# Reading a nanobody interface with a Streptomyces DUF3077 protein

The target is a small DUF3077 domain-containing protein from Streptomyces. Its site combines helical surfaces rich in charged side chains with a loop bearing leucine, tyrosine and prolines.

Target sequence: MAGSFSPLFDPDRDGLGYIPPLDQAIERARETLAEKGSANLHDGDEMIRAAYGLAHVLASLLDALDADRAR

Starting nanobody: QVQLQESGGGLVQPGGSLRLSCAASGFISRTDIMNWVRQAPGEGREWVSSILLRSGSTYYADSVKGRFTIARDNVKNTLYLLMDSLKSDDTAVYYCARERFDSDFGAFTVASWGQGTQVTVSS

The two are predicted to dock like this:
Amino acid sequence: MAGSFSPLFDPDRDGLGYIPPLDQAIERARETLAEKGSANLHDGDEMIRAAYGLAHVLASLLDALDADRAR
Amino acid sequence: QVQLQESGGGLVQPGGSLRLSCAASGFISRTDIMNWVRQAPGEGREWVSSILLRSGSTYYADSVKGRFTIARDNVKNTLYLLMDSLKSDDTAVYYCARERFDSDFGAFTVASWGQGTQVTVSS
């Protein structure tokens, strides 16, 4: 049982399981940056969630870029 | 909770057309992404098309570009997939899926799935 250490959002588990088109990935990334780029440095939970969200969206954007270039 | 109900599937010959509908019961946020996803027998789910409600931007999988059109009727709170030039490879159960932006995780998550509607392309 994974109590307080359970994974947060997992896009492969919690999403549609696809690499979005590059333009869509950019649009999603801009929204994430707007939402998480001003996280409160004195709120540890908020900072952890911002780090996860930003890391996730960067990875997704790079996957979409790689897929786009391979076309 | 928003519930999604697909309709409009059926049996059609190659080259034919169908229009799928996805009626939403409840509030759909302007920040949601609405999707069509399909699953053929013995295969995993395949993303087909999306519309980002905030911008109205539409996106399509390469396998359906130029043949399928996603559209939304704001008055009826209904999502459509207009399918033209159907091929046997399009045979699948088609699902409507709503993604919601989860501000806690900075990511879109699937908040609602429909039950699916069968599309069969056969001569």
């Amino acid at each position: 049982m994974a109590g307080s250490f359970s994974p947060l959002f997992d896009p492969d588990r919690d999403g549609l399981g696809y690499i979005p088109p590059l333009d869509q990935a950019i649009e999603r990334a801009r929204e994430t940056l707007a939402e998480k780029g001003s996280a409160n440095l004195h709120d540890g939970d908020e900072m952890i969630r911002a780090a996860y969200g930003l890391a996730h969206v960067l990875a997704s954007l790079l996957d979409a870029l790689d897929a786009d270039r391979a076309r | 909770q928003v519930q999604l109900q697909e309709s409009g599937g059926g049996l059609v010959q190659p080259g034919g057309s169908l229009r799928l509908s996805c009626a939403a019961s409840g509030f759909i946020s302007r920040t949601d992404i609405m999707n069509w996803v399909r699953q053929a027998p013995g295969e995993g789910r395949e993303w087909v098309s999306s519309i980002l409600l905030r911008s109205g931007s539409t996106y399509y999988a390469d396998s359906v570009k130029g043949r399928f059109t996603i559209a939304r009727d704001n008055v009826k709170n209904t999502l459509y997939l207009l399918m033209d030039s159907l091929k046997s490879d399009d045979t699948a159960v088609y699902y409507c899926a709503r993604e919601r932006f989860d501000s806690d995780f900075g990511a879109f998550t699937v908040a609602s799935w429909g039950q699916g509607t069968q599309v069969t392309v056969s001569s």

All structures and binding outcomes here are computed, not measured. Each variant is compared with the template, the best design so far. Residues are numbered sequentially along each chain, not by an antibody scheme.

## CDR3 against the helices

The binder bearing p.Gly106Gln is predicted to engage the target less tightly than the template does. Gly106, in the third binding loop (CDR3), only grazes target Gly53. The variant cannot be placed reliably, so contacts offer no explanation.

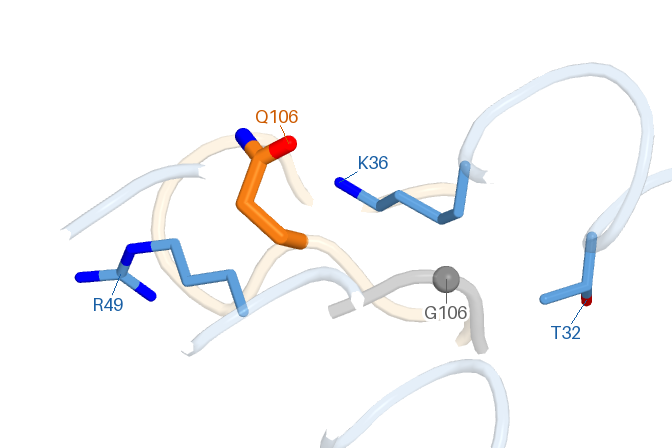
p.Gly106Gln, laid onto the template's pose near target Thr32, Lys36 and Arg49, with the old residue gray, the new orange and the target's blue. These views use one predicted model apiece and draw its polar contacts as dashes; the text follows the consensus of the predictions, so the two can differ.

The p.Phe101Leu variant's computed affinity is seemingly about the same as the template's. Phe101 in CDR3 rests against target Thr32, but the leucine variant's pose is uncertain. The template stays.

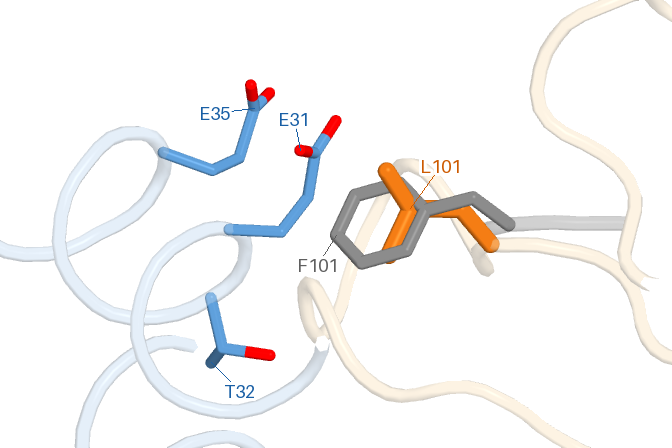
p.Phe101Leu beside target Glu31, Thr32 and Glu35.

p.Phe101Trp appears to improve predicted binding greatly and is carried forward. The larger ring trades target Thr32 for Glu31 and Glu35, probably covering more helix than phenylalanine or leucine can.

The pose also shifts. Binder Asn35 and Glu99 gain hydrogen bonds to target Tyr18, and binder Val37 packs against it. Meanwhile, binder Ile33, Asn35 and Leu52 lose their packing against target Arg28, Leu16 and Gln24, respectively.

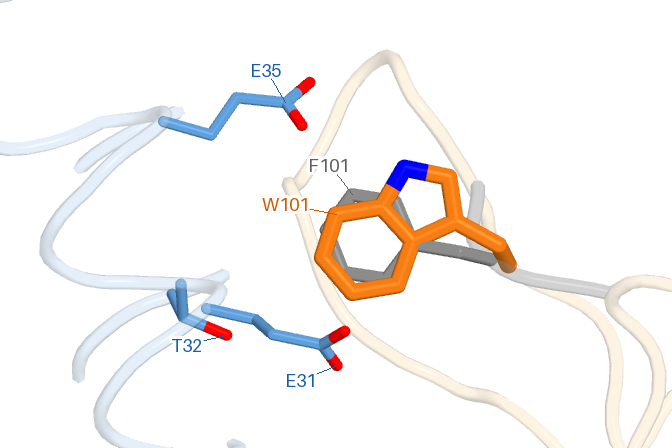
p.Phe101Trp beside target Glu31, Thr32 and Glu35.

## CDR2 and CDR3 across the helical face

I'd call p.Leu52Arg/p.Ala107Phe a predicted winner for binding, and it becomes the template. In CDR2, Leu52 merely brushes target Gln24, whereas Arg52 forms salt bridges with target Glu27 and Glu31, despite the like charge of target Arg28 nearby. Ala107 hardly reaches the target, whereas Phe107 lies against its Tyr52, Gly53 and His56, where glycine plausibly leaves room for a ring. Binder Tyr59 also picks up a hydrogen bond to target Glu27. Neither substitution can be credited alone.

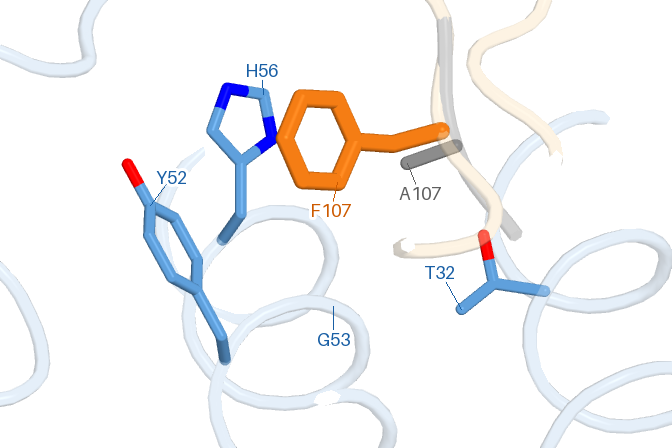
p.Ala107Phe beside target Thr32, Tyr52, Gly53 and His56.

Modelled affinity following p.Arg52Tyr/p.Tyr59Lys turns out lower. The new tyrosine only skims the helix and forfeits arginine's salt bridges. Lys59 pairs with target Asp23, but gives up Tyr59's packing and its hydrogen bond to target Glu27. The new charge pair apparently cannot repay these losses.

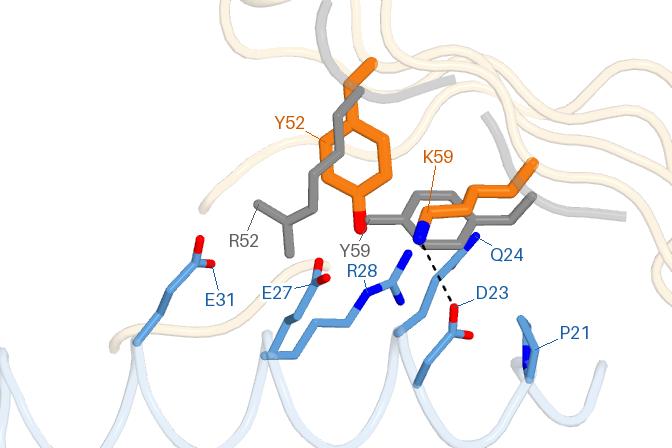
p.Arg52Tyr/p.Tyr59Lys beside target Asp23, Gln24, Glu27 and Glu31.

The binder bearing p.Phe105Ile is expected to engage the target less tightly than the template does. Both side chains contact target Arg49 and Tyr52, so the partners alone do not explain this. A flat aromatic ring may suit arginine and tyrosine better than a branched chain does.

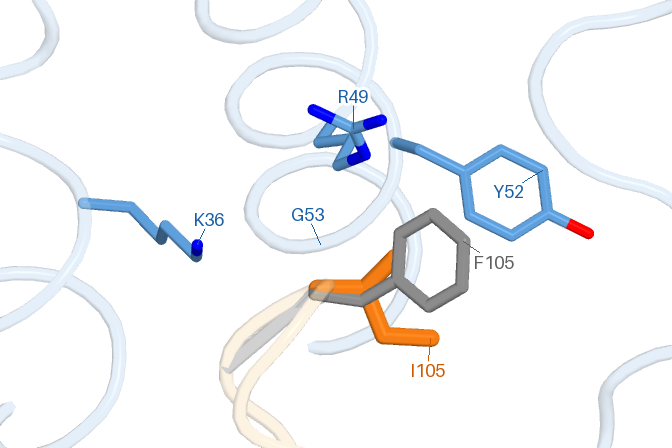
p.Phe105Ile beside target Arg49 and Tyr52.

The p.Asp104Glu/p.Phe107Asp variant's predicted affinity is seemingly far below the template's. Glu104 keeps the backbone hydrogen bond to target Lys36 and adds packing against target Arg49. Asp107 hydrogen-bonds to target His56 and the Val57 backbone, but abandons target Tyr52 and Gly53. Stripping water from a carboxylate is costly, which may outweigh the new bonds.

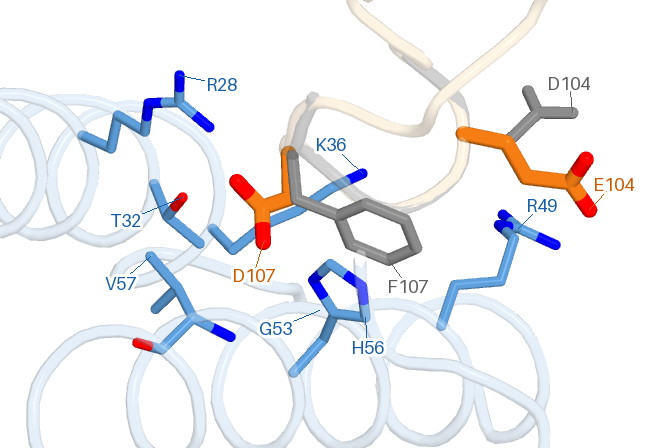
p.Asp104Glu/p.Phe107Asp beside target Lys36, Arg49, His56 and Val57.

p.Tyr59Phe/p.Phe105Val appears to impair modelled binding. Without its hydroxyl, binder residue 59 loses target Glu27 and Asp23, keeping Gln24. Val105 still meets target Tyr52 but falls short of Arg49. Either loss could matter.

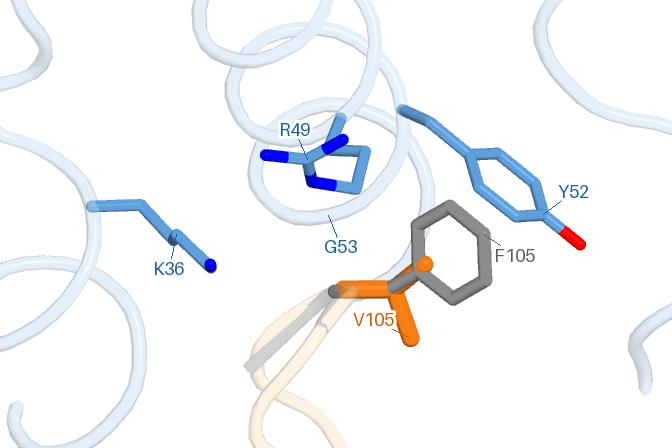
p.Phe105Val beside target Arg49 and Tyr52.

I'd call p.Glu99Val/p.Phe105Thr a heavy loser for predicted binding. Glu99 in CDR3 touches target Leu16, hydrogen-bonds to Tyr18 and forms a salt bridge with Arg28. Valine cannot supply those polar bonds, and threonine lacks Phe105's ring. With no dependable pose, these remain possible causes.

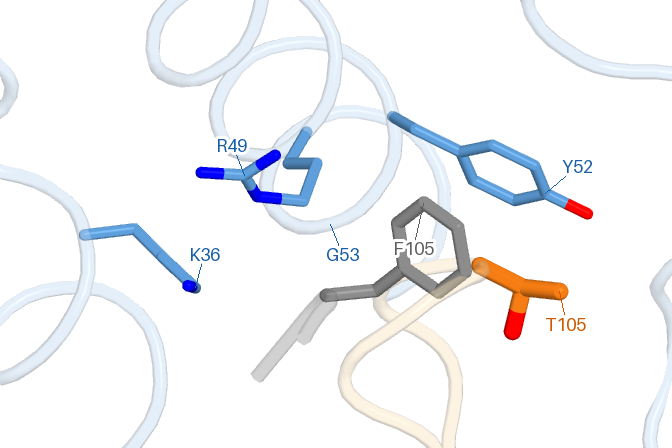
p.Phe105Thr, laid onto the template's pose near target Arg49 and Tyr52.

Computed affinity following p.Arg52Met/p.Phe107Asp turns out much lower. The pair removes both the charge facing target Glu27 and Glu31 and the ring covering target Gly53. Both plausibly hurt, although the variant's own contacts are uncertain.

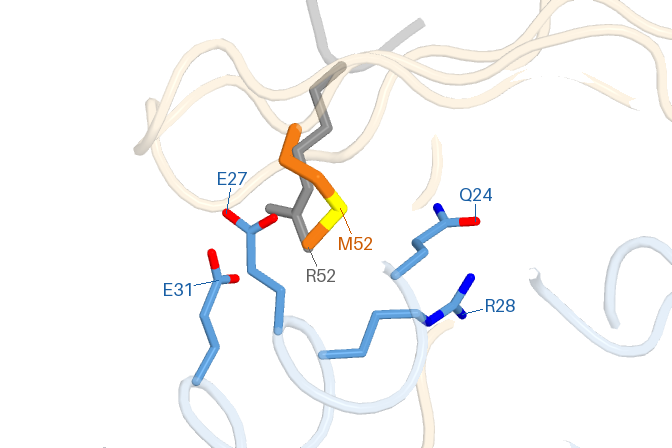
p.Arg52Met beside target Gln24, Glu27, Arg28 and Glu31.

## The target loop and the start of the adjoining helix

The binder bearing p.Val110Pro is predicted to engage the target about as tightly as the template does. Val110 in CDR3 leans on target Tyr18, while proline leans on target Leu16. This looks like an even exchange of nonpolar contact, and valine stays.

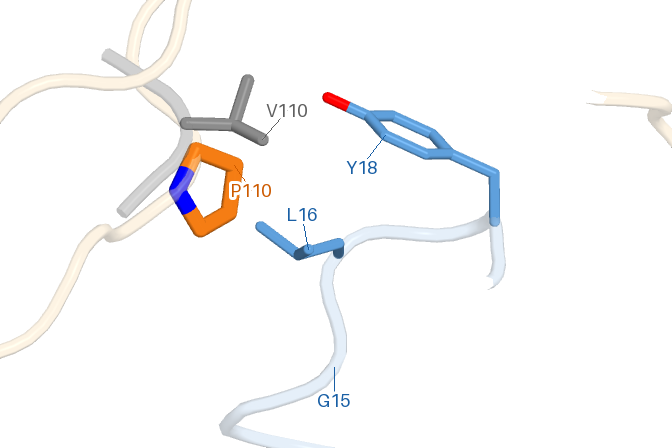
p.Val110Pro beside target Gly15, Leu16 and Tyr18.

The p.Ser50Leu variant's modelled affinity is seemingly higher than the template's, and it is carried forward. Ser50 in CDR2 hydrogen-bonds to target Gln24, whereas leucine packs against it. Binder Arg52 and Tyr59 now supply hydrogen bonds to that glutamine, and framework Trp47 gains contact with target Pro20. Leucine probably fills space while its neighbours take over the polar role.

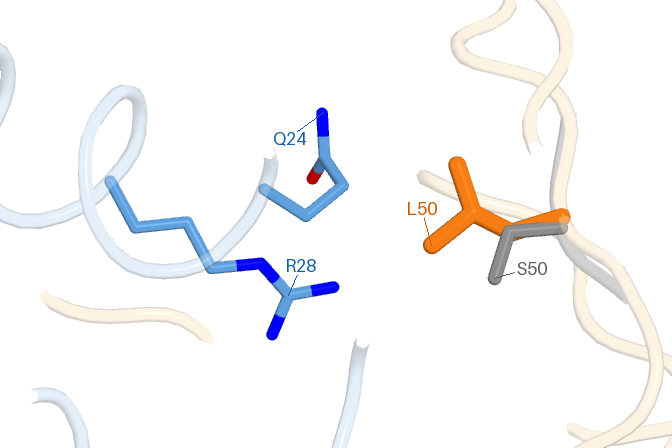
p.Ser50Leu beside target Gln24 and Arg28.

## The CDR3 tip and the CDR2 flank

p.Arg52Lys/p.Gly106Tyr appears to impair predicted binding severely. Lysine keeps arginine's bonds to target Gln24 and Glu27 but loses Glu31. Tyr106 retains the backbone hydrogen bond to target Thr32 and adds packing against Thr32, Glu35 and Lys36. Elsewhere, binder Tyr59 loses its hydrogen bonds and binder Trp47 leaves target Pro20, suggesting a disturbed fit.

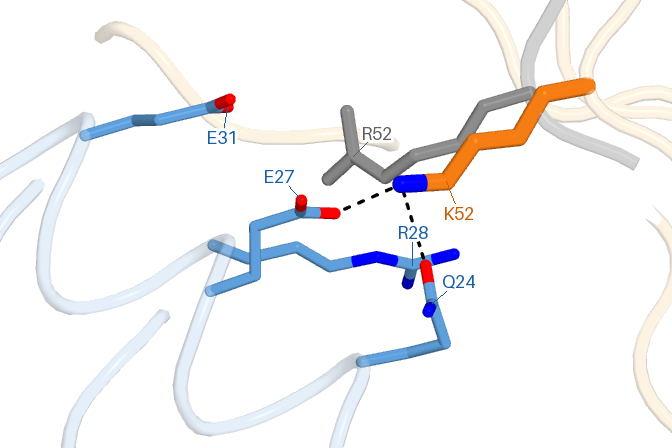
p.Arg52Lys beside target Gln24, Glu27, Arg28 and Glu31.

I'd call p.Leu50Ile/p.Phe105Asp a loser for computed binding, by a wide margin. Binder residue 50 switches from target Gln24 to Pro21. Asp105 keeps target Tyr52 but loses Arg49, despite their opposite charges. Some packing against target Leu16 and Tyr18 also disappears, so the damage may be distributed.

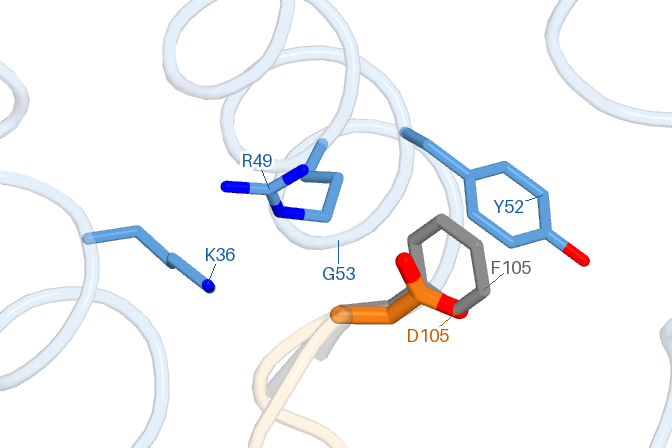
p.Phe105Asp beside target Arg49 and Tyr52.

Predicted affinity following p.Phe105Ile, now on the Leu50 template, turns out lower. This time isoleucine holds target Tyr52 but loses Arg49, supporting the inference that the ring spans this pair better.

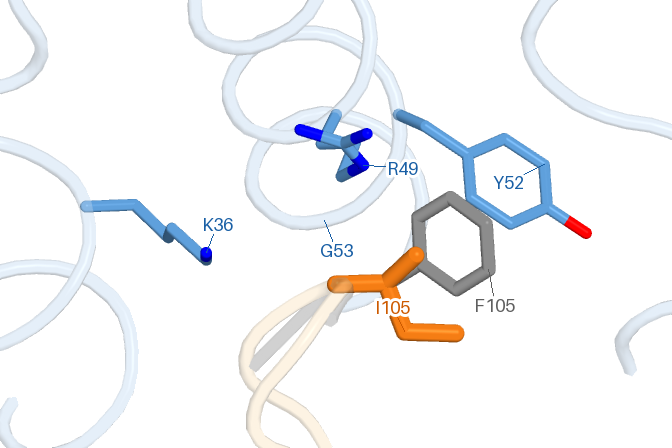
p.Phe105Ile beside target Lys36, Arg49, Tyr52 and Gly53.

The binder bearing p.Gly106Ile is expected to engage the target far less tightly than the template does. Isoleucine preserves the backbone bond to target Thr32 and adds packing against Thr32, Glu35 and Lys36. However, binder Trp101 loses its hold on target Glu35, and binder Trp47 loses target Pro20. Bulk here seems to displace more useful contacts.

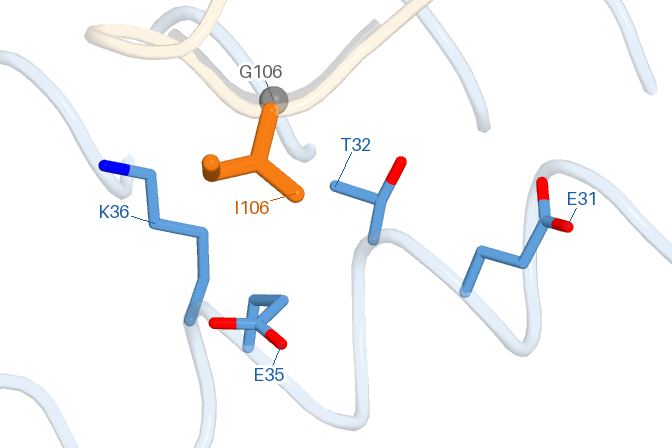
p.Gly106Ile beside target Glu31, Thr32, Glu35 and Lys36.

The p.Ser103Tyr/p.Phe108Ser variant's computed affinity is seemingly lower than the template's. Ser103's backbone hydrogen bond to target Lys36 and Phe108's packing against target Arg28 give way to glancing contacts. Binder Trp47 again leaves target Pro20. The two substitutions' effects cannot be separated.

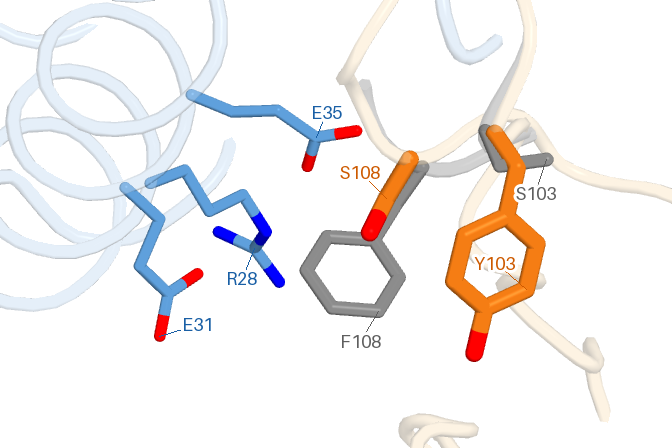
p.Ser103Tyr/p.Phe108Ser beside target Arg28, Glu31 and Glu35.

p.Tyr59Asn/p.Asp104Trp appears to have essentially no effect on predicted binding, and the template stays. Asn59 keeps a hydrogen bond to target Gln24 and meets Pro21, but loses Asp23 and Glu27. Trp104 retains the backbone bond to target Lys36 and adds contact with Arg49. Gains and losses may cancel.

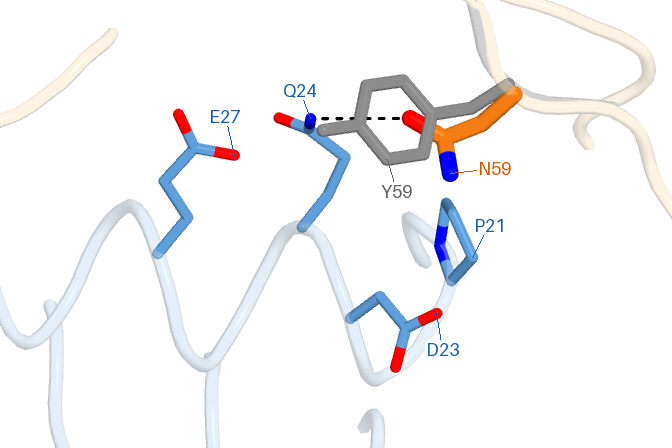
p.Tyr59Asn beside target Pro21, Asp23, Gln24 and Glu27.

## The whole interface

The best design carries p.Ser50Leu/p.Leu52Arg/p.Phe101Trp/p.Ala107Phe. It is predicted to bind far better than the start, with a confidently modelled interface.

Final sequence: QVQLQESGGGLVQPGGSLRLSCAASGFISRTDIMNWVRQAPGEGREWVSLIRLRSGSTYYADSVKGRFTIARDNVKNTLYLLMDSLKSDDTAVYYCARERWDSDFGFFTVASWGQGTQVTVSS

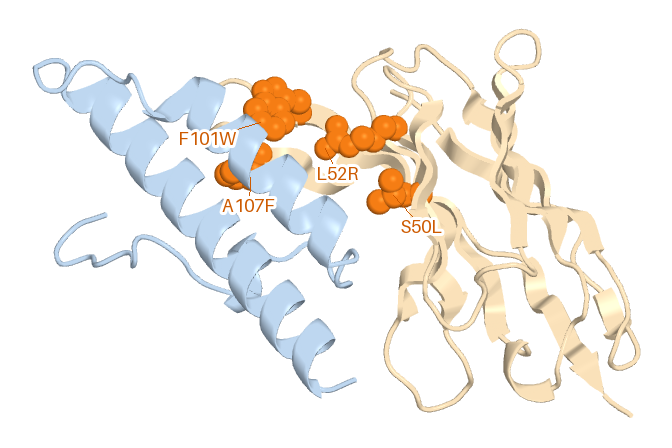
The final complex, with the target pale blue, the binder pale orange and side chains that differ from the start as orange spheres.

Along the helices, the predictions favor aromatic CDR3 residues: Trp101 against target Glu31 and Glu35, Phe105 against target Arg49 and Tyr52, and Phe107 over target Gly53. In CDR2, they favor nonpolar Leu50 against target Gln24 and positively charged Arg52 reaching target Glu27 and Glu31. The evidence for Arg52 and Phe107 comes only from paired substitutions.

The favored design also surrounds target Tyr18 with binder Asn35, Val37, Trp47 and Trp113, while binder Glu99 links that tyrosine to target Arg28. Binder position 110 tolerates proline, and positions 59 and 104 accept asparagine and tryptophan together.

The predictions disfavor bulk in place of Gly106 and loss of the Phe105 ring. Less directly, they argue against aspartate at binder positions 105 or 107 and against replacing Arg52 or Glu99. They favor added contact only when the rest of the interface can accommodate it.